Researcher: The target is a DUF2218 domain-containing protein from Marinagarivorans algicola, possibly a single domain of it. The site mixes hydrophobic side chains with histidines and charges of both signs. How does an antibody Fv cover the greasy parts while satisfying the polar ones?

Target: MMNYQKINQATAYVSSEKSGFLMAKLSRHFSHKIDVQYTEKATVMTFSIGVCKIFIEKNLLRIECASPSVDELKELMDVIKSHFDRFASKEGVTVTWS

Starting Fv: VH: EVQLQQSGPELVKPGASVKMSCKASGYISKKDYIHWVKQKPGQGLEWIGYIKLYTGDTKYNEKFKGKATLTSDKSSSTAYMELSSLTSEDSAVYYCARLWFTFYWGQGTLVTVSA VL: DIVMTQSPATLSVTPGDRVSLSCRASQSIDIDLHWYRQKSHESPRLLIKYISTLMSGIPSRFSGSGSGSDFTLSINSVEPEDVGVYYCQNDYYVPITFGSGTKLEIK

Structure prediction before any mutation:
């Protein structure tokens, strides 16, 4: 049994009064490049380099990334953080990975 | 680590066709796109189109429709581009690349069209 | 199609100079702006992705900035190894488009 799947995961928690808007904007932004399964409370974005899931409870976003390799995980985390942080720049909210 | 290995240089006559290959090695996702880019000597970069490696789905820059044909062989993780009815305007280096999210470029295939 | 306009076309500088390369998109492309340097007879090399994220192994003298449709690549102290052609690239929609390039030369 291999444990590299646990090593190839990352999670962030973000508080935002615009959580629904940010999740929707992020999802729409990628929708022409990837498969996006979107609902009001969750999105699953399937990238070539891994999967990003976002879950909303009230004003809290839980952002989860998982990838087949460490290098791909790092790239996916960079993609998500760079887009999220820019979309949320007026609010001053950023992604910090746990 | 993913690498893109392209076929070697081609010297071809006007009016002929040429088919070049781009083999992806390392981890390959079923969602991968292989993009193709043209660069004439001393000039900039032009996007030709992409192929989704596992489904064969393509999208072309309108400028290259009728000139370029993209195909793939998912069993060997190889994408192909065929250029038809070659003229001197087709003399260029042709790159394959994974541009969305990963930014890997092949080494390029030089095509020289000469009488 | 999204047109990417780069300026200047050529930049002749002395080592140690601070330089800025401009790239303008014909419409907003959010953060989907990337910078490459291409040296003679080589494939393009990604320097900066998503406006400002510096790639591993690229010297910290390189930086990117901008938003929406106006973008800048900066080198705060040019070195001789920085010679090459710099391209901006958008991948917001297809067709993917590149700027015409800025050639950086040493005087």
């Amino acid at each position: 049994m291999m444990n590299y799947q646990k090593i190839n995961q990352a999670t962030a928690y973000v508080s935002s009064e615009k959580s629904g808007f940010l999740m929707a904007k992020l999802s729409r932004h990628f929708s022409h490049k990837i498969d996006v399964q979107y609902t009001e409370k969750a999105t699953v974005m399937t990238f070539s380099i891994g999967v990003c899931k976002i879950f909303i409870e009230k004003n809290l976003l839980r952002i989860e990334c998982a990838s087949p390799s460490v290098d791909e995980l790092k790239e996916l985390m960079d993609v998500i953080k760079s887009h999220f942080d820019r979309f949320a720049s007026k609010e001053g909210v950023t992604v910090t990975w746990s | 680590e993913v690498q893109l290995q392209q076929s070697g240089p081609e010297l071809v006559k006007p009016g002929a066709s040429v088919k070049m290959s781009c083999k992806a090695s390392g981890y390959i996702s079923k969602k991968d796109y292989i993009h193709w880019v043209k660069q004439k000597p001393g000039q900039g970069l032009e996007w030709i189109g992409y192929i989704k490696l596992y489904t064969g789905d393509t999208k072309y820059n309108e400028k290259f429709k009728g000139k370029a044909t993209l195909t793939s062989d998912k069993s060997s993780s190889t994408a192909y581009m065929e250029l038809s009815s070659l003229t001197s305007e087709d003399s260029a280096v042709y790159y394959c690349a994974r541009l969305w999210f990963t930014f890997y470029w092949g080494q390029g295939t030089l095509v020289t069209v000469s009488a | 199609d999204i047109v990417m306009t780069q300026s200047p076309a050529t930049l002749s500088v002395t080592p140690g100079d601070r330089v800025s390369l401009s790239c303008r998109a014909s419409q907003s492309i959010d953060i989907d702006l990337h910078w490459y340097r291409q040296k003679s007879h080589e494939s393009p090399r990604l320097l900066i992705k998503y406006i400002s994220t510096l790639m591993s192994g690229i010297p910290s003298r390189f930086s990117g900035s901008g938003s929406g449709s106006d973008f800048t690549l900066s080198i705060n102290s040019v070195e001789p190894e920085d010679v090459g052609v710099y391209y901006c690239q958008n991948d917001y929609y297809v067709p993917i488009t590149f700027g015409s390039g800025t050639k950086l030369e040493i005087k």

Modeller: All structures and binding effects here are computed predictions, not laboratory measurements. Numbering runs sequentially along each chain. Binder residues carry HC or LC for heavy or light chain; all others belong to the target. Each mutant is compared with the template, the best design so far.

Researcher: What does LC Y93K do in CDR-L3?

Modeller: It is expected to help, and becomes the template. The tyrosine only grazes target His32, whereas lysine rests against it. Perhaps the flexible chain fits beside that loop more easily.

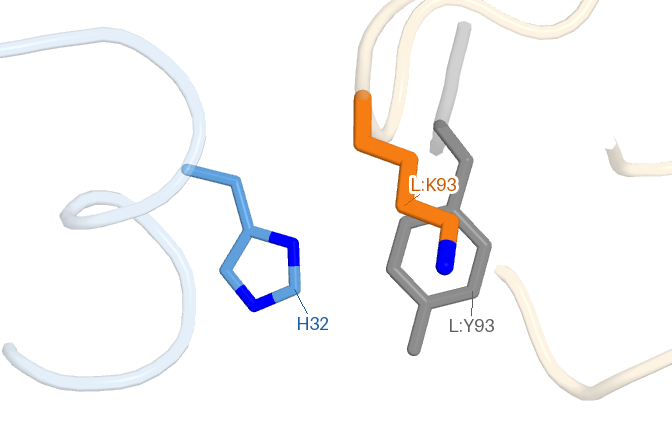
LC Y93K beside His32, with the old side chain gray, the new one orange and target residues blue, as in all close-ups. In every panel, a dashed line is a polar contact in that particular model; the description keeps to bonds found in a majority of the models.

Researcher: And HC W100F, in CDR-H3?

Modeller: This mutant is superior by the score and is carried forward. Both rings lie against target Lys33, so the contacts don't explain the gain, though the smaller ring may be easier to accommodate.

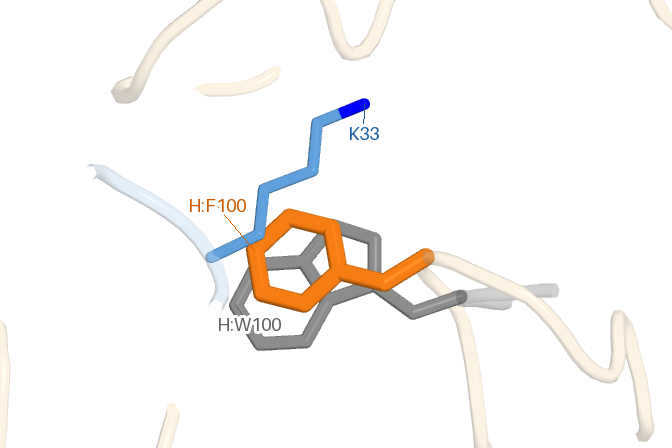
HC W100F with target Lys33.

Researcher: What about LC D32T in CDR-L1?

Modeller: It is expected to hurt badly and is dropped. The aspartate hydrogen-bonds to target His29 and His83 and forms a salt bridge with Lys33. Threonine hardly reaches them, and LC Asp30 loses Phe87 too. This cluster of hydrogen-bond donors seems to want a carboxylate.

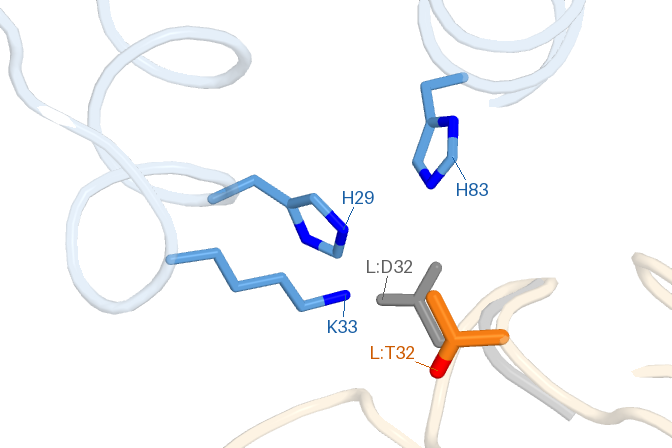
LC D32T with target His29, Lys33 and His83.

Researcher: How does HC D32Y fare in CDR-H1?

Modeller: It is expected to be a weaker binder, so the template stays. The aspartate touches target Ser48, while tyrosine finds no lasting partner. HC Tyr33 picks up Ser48, but loses its hydrogen bond to the Lys33 backbone. HC Phe100 also leaves Lys33, and LC Asp30 leaves Phe87. The bulky ring may be unsettling its neighbours.

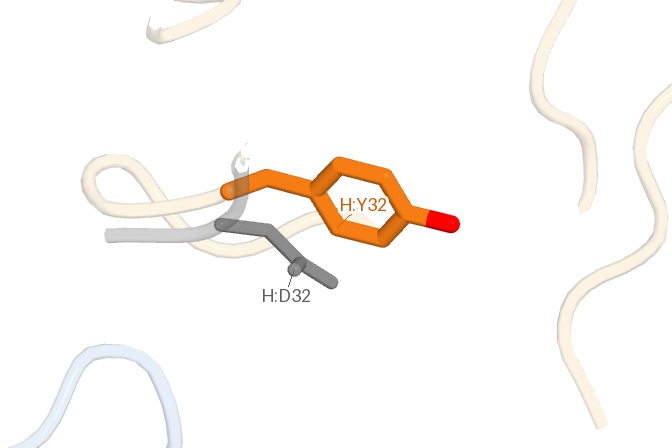
HC D32Y, with the old binder laid onto the new pose and no target residue close enough to draw.

Researcher: Suppose HC F101G in CDR-H3 comes with LC I31V in CDR-L1?

Modeller: The pair is far inferior by the score and is discarded. In the template, HC Phe101 nestles among target Phe30, Lys33, Ile34, Phe47, Ile49 and Val79, while LC Ile31 meets Ser82, His83 and Arg86. The mutant cannot be placed reliably on the target. Emptying that largely hydrophobic pocket is the likelier cause, but neither mutation is isolated.

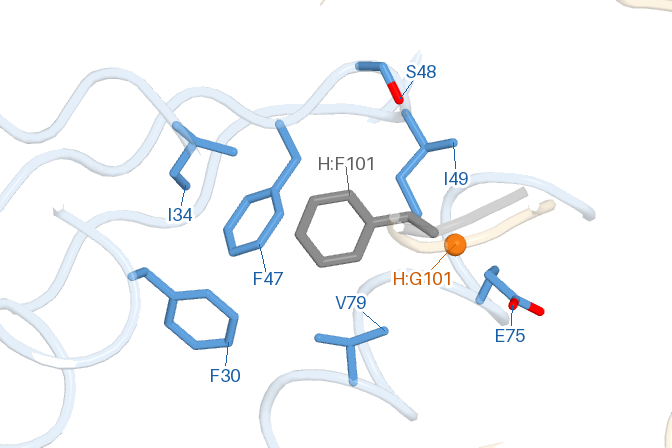
HC F101G with target Phe30, Ile34, Phe47, Ser48, Ile49, Glu75 and Val79.

Researcher: And next door, HC T102V?

Modeller: The score is essentially unchanged, and threonine stays. Either side chain only brushes target Ile49, so exchanging a hydroxyl for a methyl seems to matter little.

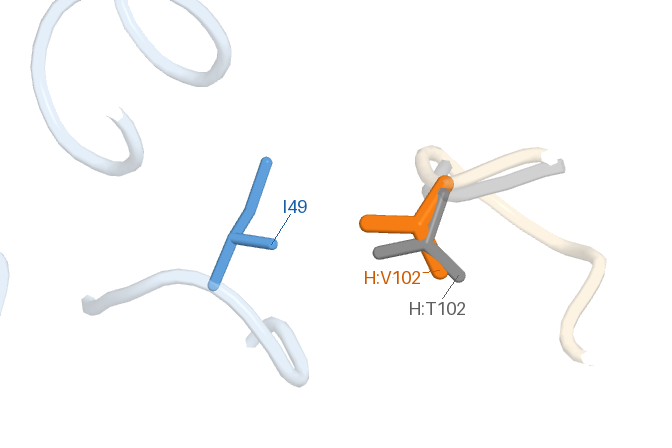
HC T102V with target Ile49.

Researcher: What of HC S29P in CDR-H1 with LC Y50H in CDR-L2?

Modeller: Together they are expected to hurt greatly, and neither is kept. Proline gives up the serine's hydrogen bond to the target Ser48 backbone. Histidine retains the tyrosine's contact with Val79, but trades His83 for a hydrogen bond to Glu75. Other contacts shuffle, including a new hydrogen bond from HC Thr102 to Ser48. The gains apparently fail to compensate, and either mutation could be responsible.

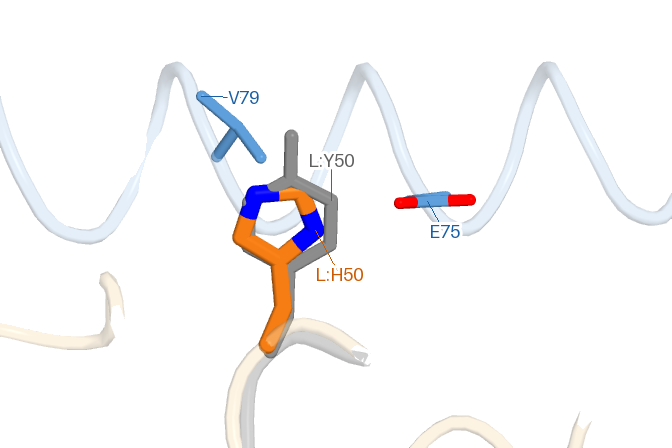
LC Y50H with target Glu75 and Val79, the old binder laid onto the new pose.

Researcher: What happens with LC D91F and LC Y92T, both in CDR-L3?

Modeller: This is expected to be a much weaker binder and is set aside. LC Asp91 holds target Lys33 through a salt bridge and a backbone hydrogen bond, and LC Tyr92 leans on His29. With both replaced, no trustworthy binding geometry emerges. Removing a countercharge from the lysine is a plausible cause, though the lost tyrosine may contribute.

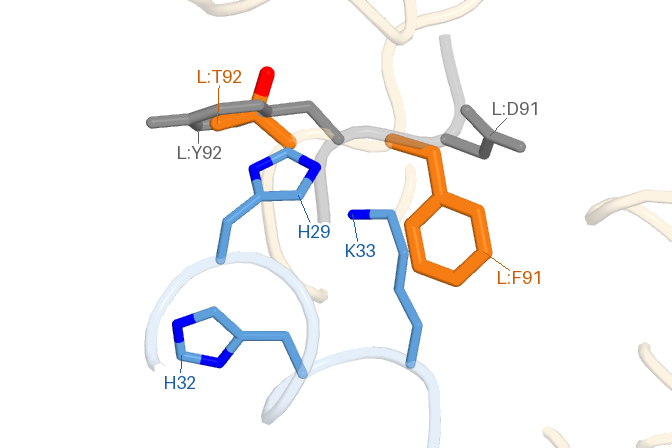
LC D91F and LC Y92T with target His29, His32 and Lys33.

Researcher: Back in CDR-H1, what about HC K31Y with HC D32N?

Modeller: They score about level with the template, which stays. Tyrosine gives up the lysine's salt bridge to target Asp35, keeps Thr46 and adds Ser48, which the asparagine releases. These changes may offset each other.

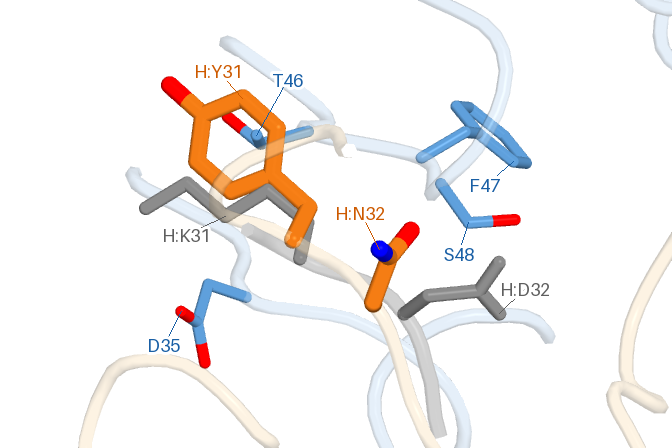
HC K31Y and HC D32N with target Asp35, Thr46, Phe47 and Ser48.

Researcher: And HC Y33M with LC D30N, in the first CDR of each chain?

Modeller: They are expected to make little difference and aren't adopted. Methionine loses the tyrosine's hydrogen bond to the target Lys33 backbone and only skims that residue. Asparagine touches Phe87 as aspartate does. That hydrogen bond looks dispensable, unless the second mutation masks its loss.

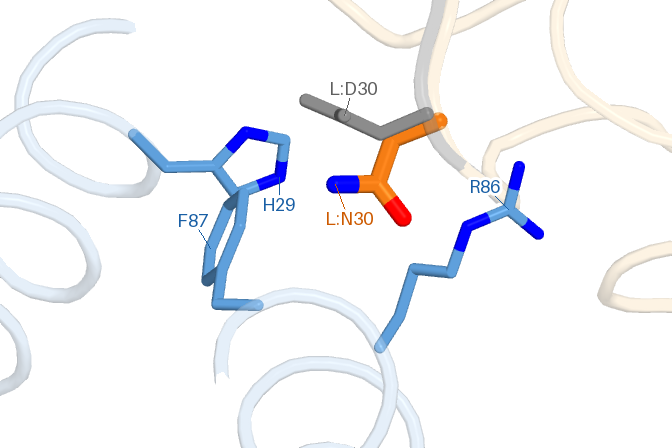
LC D30N with target His29, Arg86 and Phe87.

Researcher: How about HC F101V with LC I51H in CDR-L2?

Modeller: A large loss in binding is expected, so the template stands. Valine still reaches target Phe47 and Ile49, but not Phe30, Lys33, Ile34 or Val79. Histidine loses the isoleucine's faint contact with Arg86, which gains a hydrogen bond from LC Ser67. As with glycine, an underfilled pocket is the natural suspect, although a second mutation again clouds the inference.

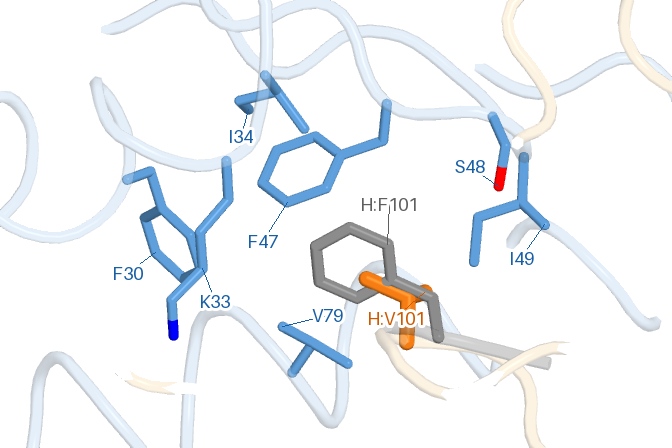
HC F101V with target Phe30, Lys33, Ile34, Phe47, Ser48, Ile49 and Val79.

Researcher: What if HC K31Y is paired with LC D32E?

Modeller: That mutant is expected to be a stronger binder and becomes the template. Tyrosine keeps target Thr46 and loses the Asp35 salt bridge. Glutamate preserves the aspartate's bonds to His29, His83 and Lys33, and also presses against both histidines. LC Asp30 exchanges Phe87 for a salt bridge with Arg86. The longer acid may fit the cluster more snugly, but neither mutation appears alone, so credit remains shared.

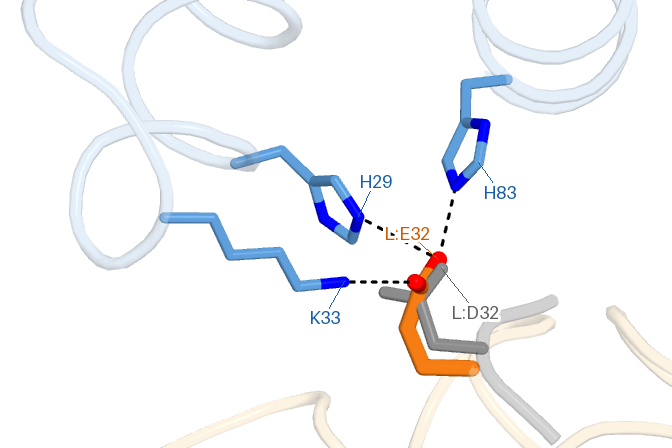
LC D32E with target His29, Lys33 and His83.

Researcher: And HC Y50N in CDR-H2 with LC M55V in CDR-L2?

Modeller: The combination is superior by the score, and both go into the template. Asparagine loses the tyrosine's glancing contact with target His32, and neither residue at LC 55 consistently touches the target. The contacts offer no explanation.

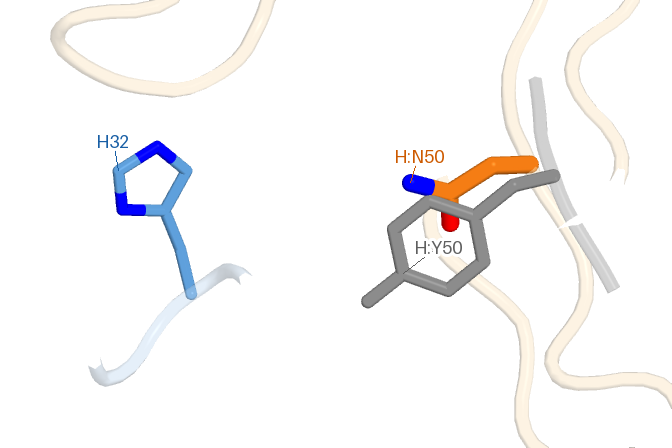
HC Y50N with target His32.

Researcher: What does LC D30P do?

Modeller: It is expected to hurt and isn't kept. The salt bridge to target Arg86 disappears, leaving proline in marginal contact with His29, Arg86 and Phe87. Neighbouring LC Ile31 shifts from Ser82 to Arg86. Asparagine seemed tolerated before that bridge formed, so either the lost charge or proline's rigid backbone could matter.

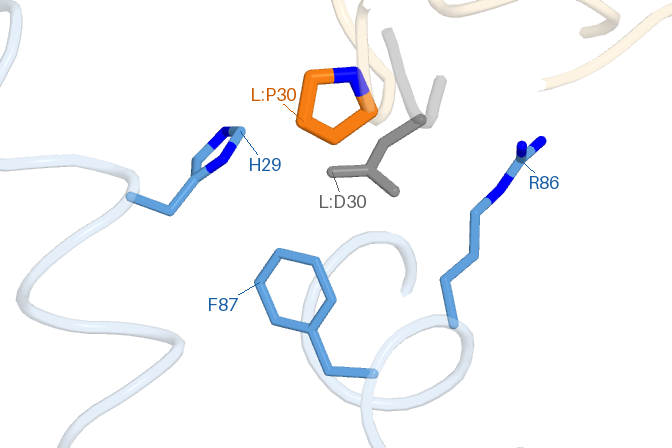
LC D30P with target His29, Arg86 and Phe87.

Researcher: And HC K52R in CDR-H2?

Modeller: It is far inferior by the score, so lysine stays. Lysine forms a salt bridge with target Asp35, which arginine scarcely contacts, and HC Phe100 loses His32. The charge is the same, so the broader guanidinium group presumably fits poorly.

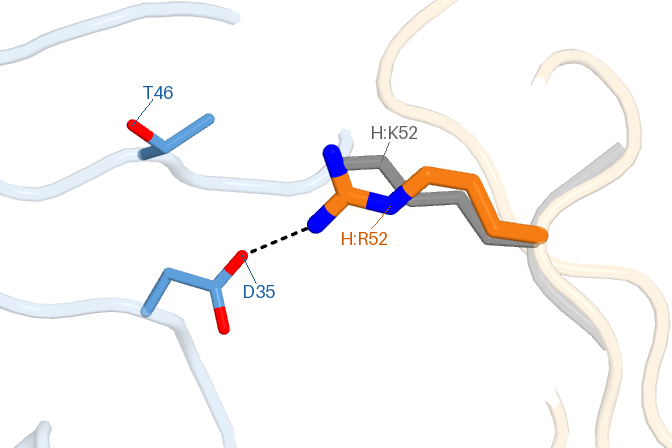
HC K52R with target Asp35 and Thr46, the old binder laid onto the new pose.

Researcher: What about HC Y33E?

Modeller: It is expected to be a far weaker binder and is dropped. Tyrosine lies against target Lys33; glutamate forms no salt bridge there and merely brushes Ser48. HC Ser29 loses its packing against Ser48, and HC Phe100 loses His32, despite some gains elsewhere. Since methionine seemed tolerated, an unpaired charge may be the problem.

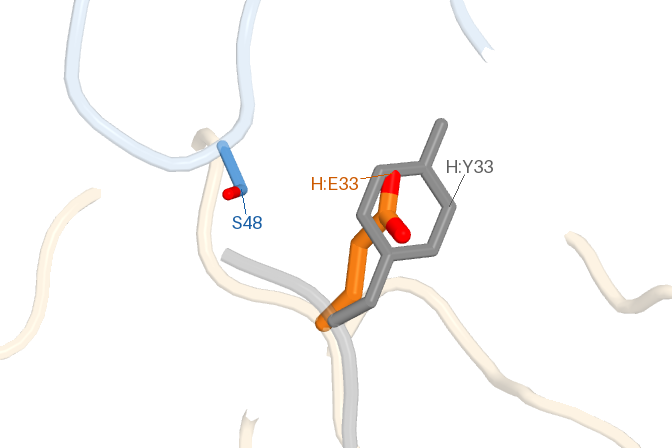
HC Y33E with target Ser48, the old binder laid onto the new pose.

Researcher: And HC K52Q with HC F100W?

Modeller: The pair is inferior by the score, leaving the template unchanged. Glutamine loses the salt bridge to target Asp35. Tryptophan touches His32 and Lys33 just as phenylalanine does, while HC Tyr33 loses Lys33. Both mutations may cost something, given the earlier preference for phenylalanine.

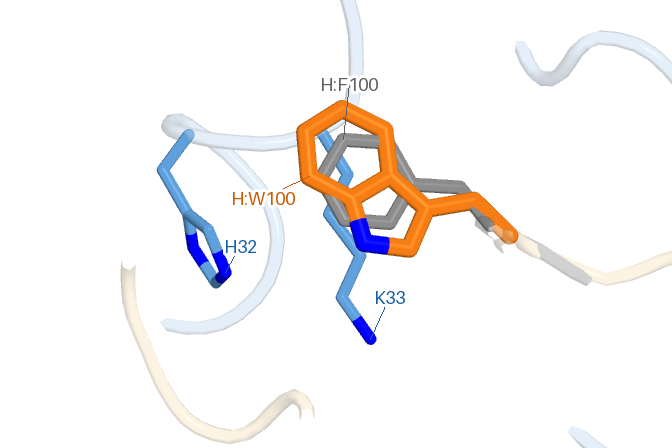
HC F100W with target His32 and Lys33.

Researcher: Which design comes out best overall?

Modeller: The one carrying HC K31Y, Y50N and W100F with LC D32E, M55V and Y93K. It is far superior to the start by the score, and its interface is predicted with confidence.

Final Fv: VH: EVQLQQSGPELVKPGASVKMSCKASGYISKYDYIHWVKQKPGQGLEWIGNIKLYTGDTKYNEKFKGKATLTSDKSSSTAYMELSSLTSEDSAVYYCARLFFTFYWGQGTLVTVSA VL: DIVMTQSPATLSVTPGDRVSLSCRASQSIDIELHWYRQKSHESPRLLIKYISTLVSGIPSRFSGSGSGSDFTLSINSVEPEDVGVYYCQNDYKVPITFGSGTKLEIK

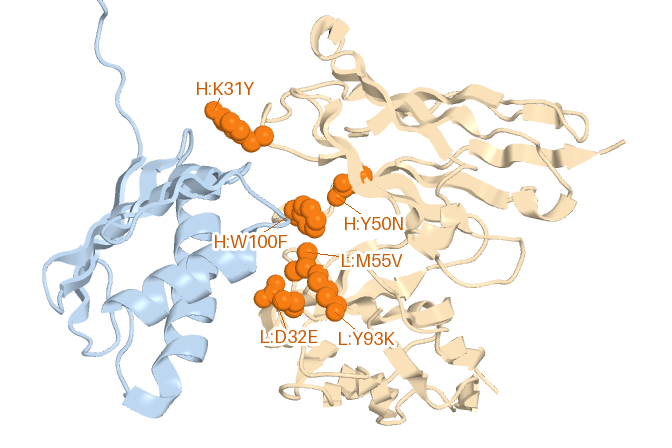
The final complex, with the target pale blue, the binder pale orange and side chains that differ from the start as orange spheres.

Researcher: So what does this target want from a binder?

Modeller: The predictions favor a large hydrophobic residue, HC Phe101, in the pocket around target Phe30, Ile34, Phe47, Ile49 and Val79, with phenylalanine rather than tryptophan at HC 100. They favor an acid at LC 32, glutamate in the best design, to engage His29, His83 and Lys33, with LC Asp91 also pairing with that lysine.

Around this core, the modelled salt bridges join HC Lys52 to Asp35, LC Asp30 to Arg86 and LC Lys49 to Glu75, though the last is never varied. LC Lys93 is preferred to tyrosine. HC Ser29, LC Tyr50 and LC Tyr92 look worth keeping, on evidence from paired mutations only.

The predictions argue against shrinking HC Phe101, and against threonine at LC 32, proline at LC 30, tyrosine at HC 32, glutamate at HC 33 and arginine at HC 52, where the right charge alone appears insufficient.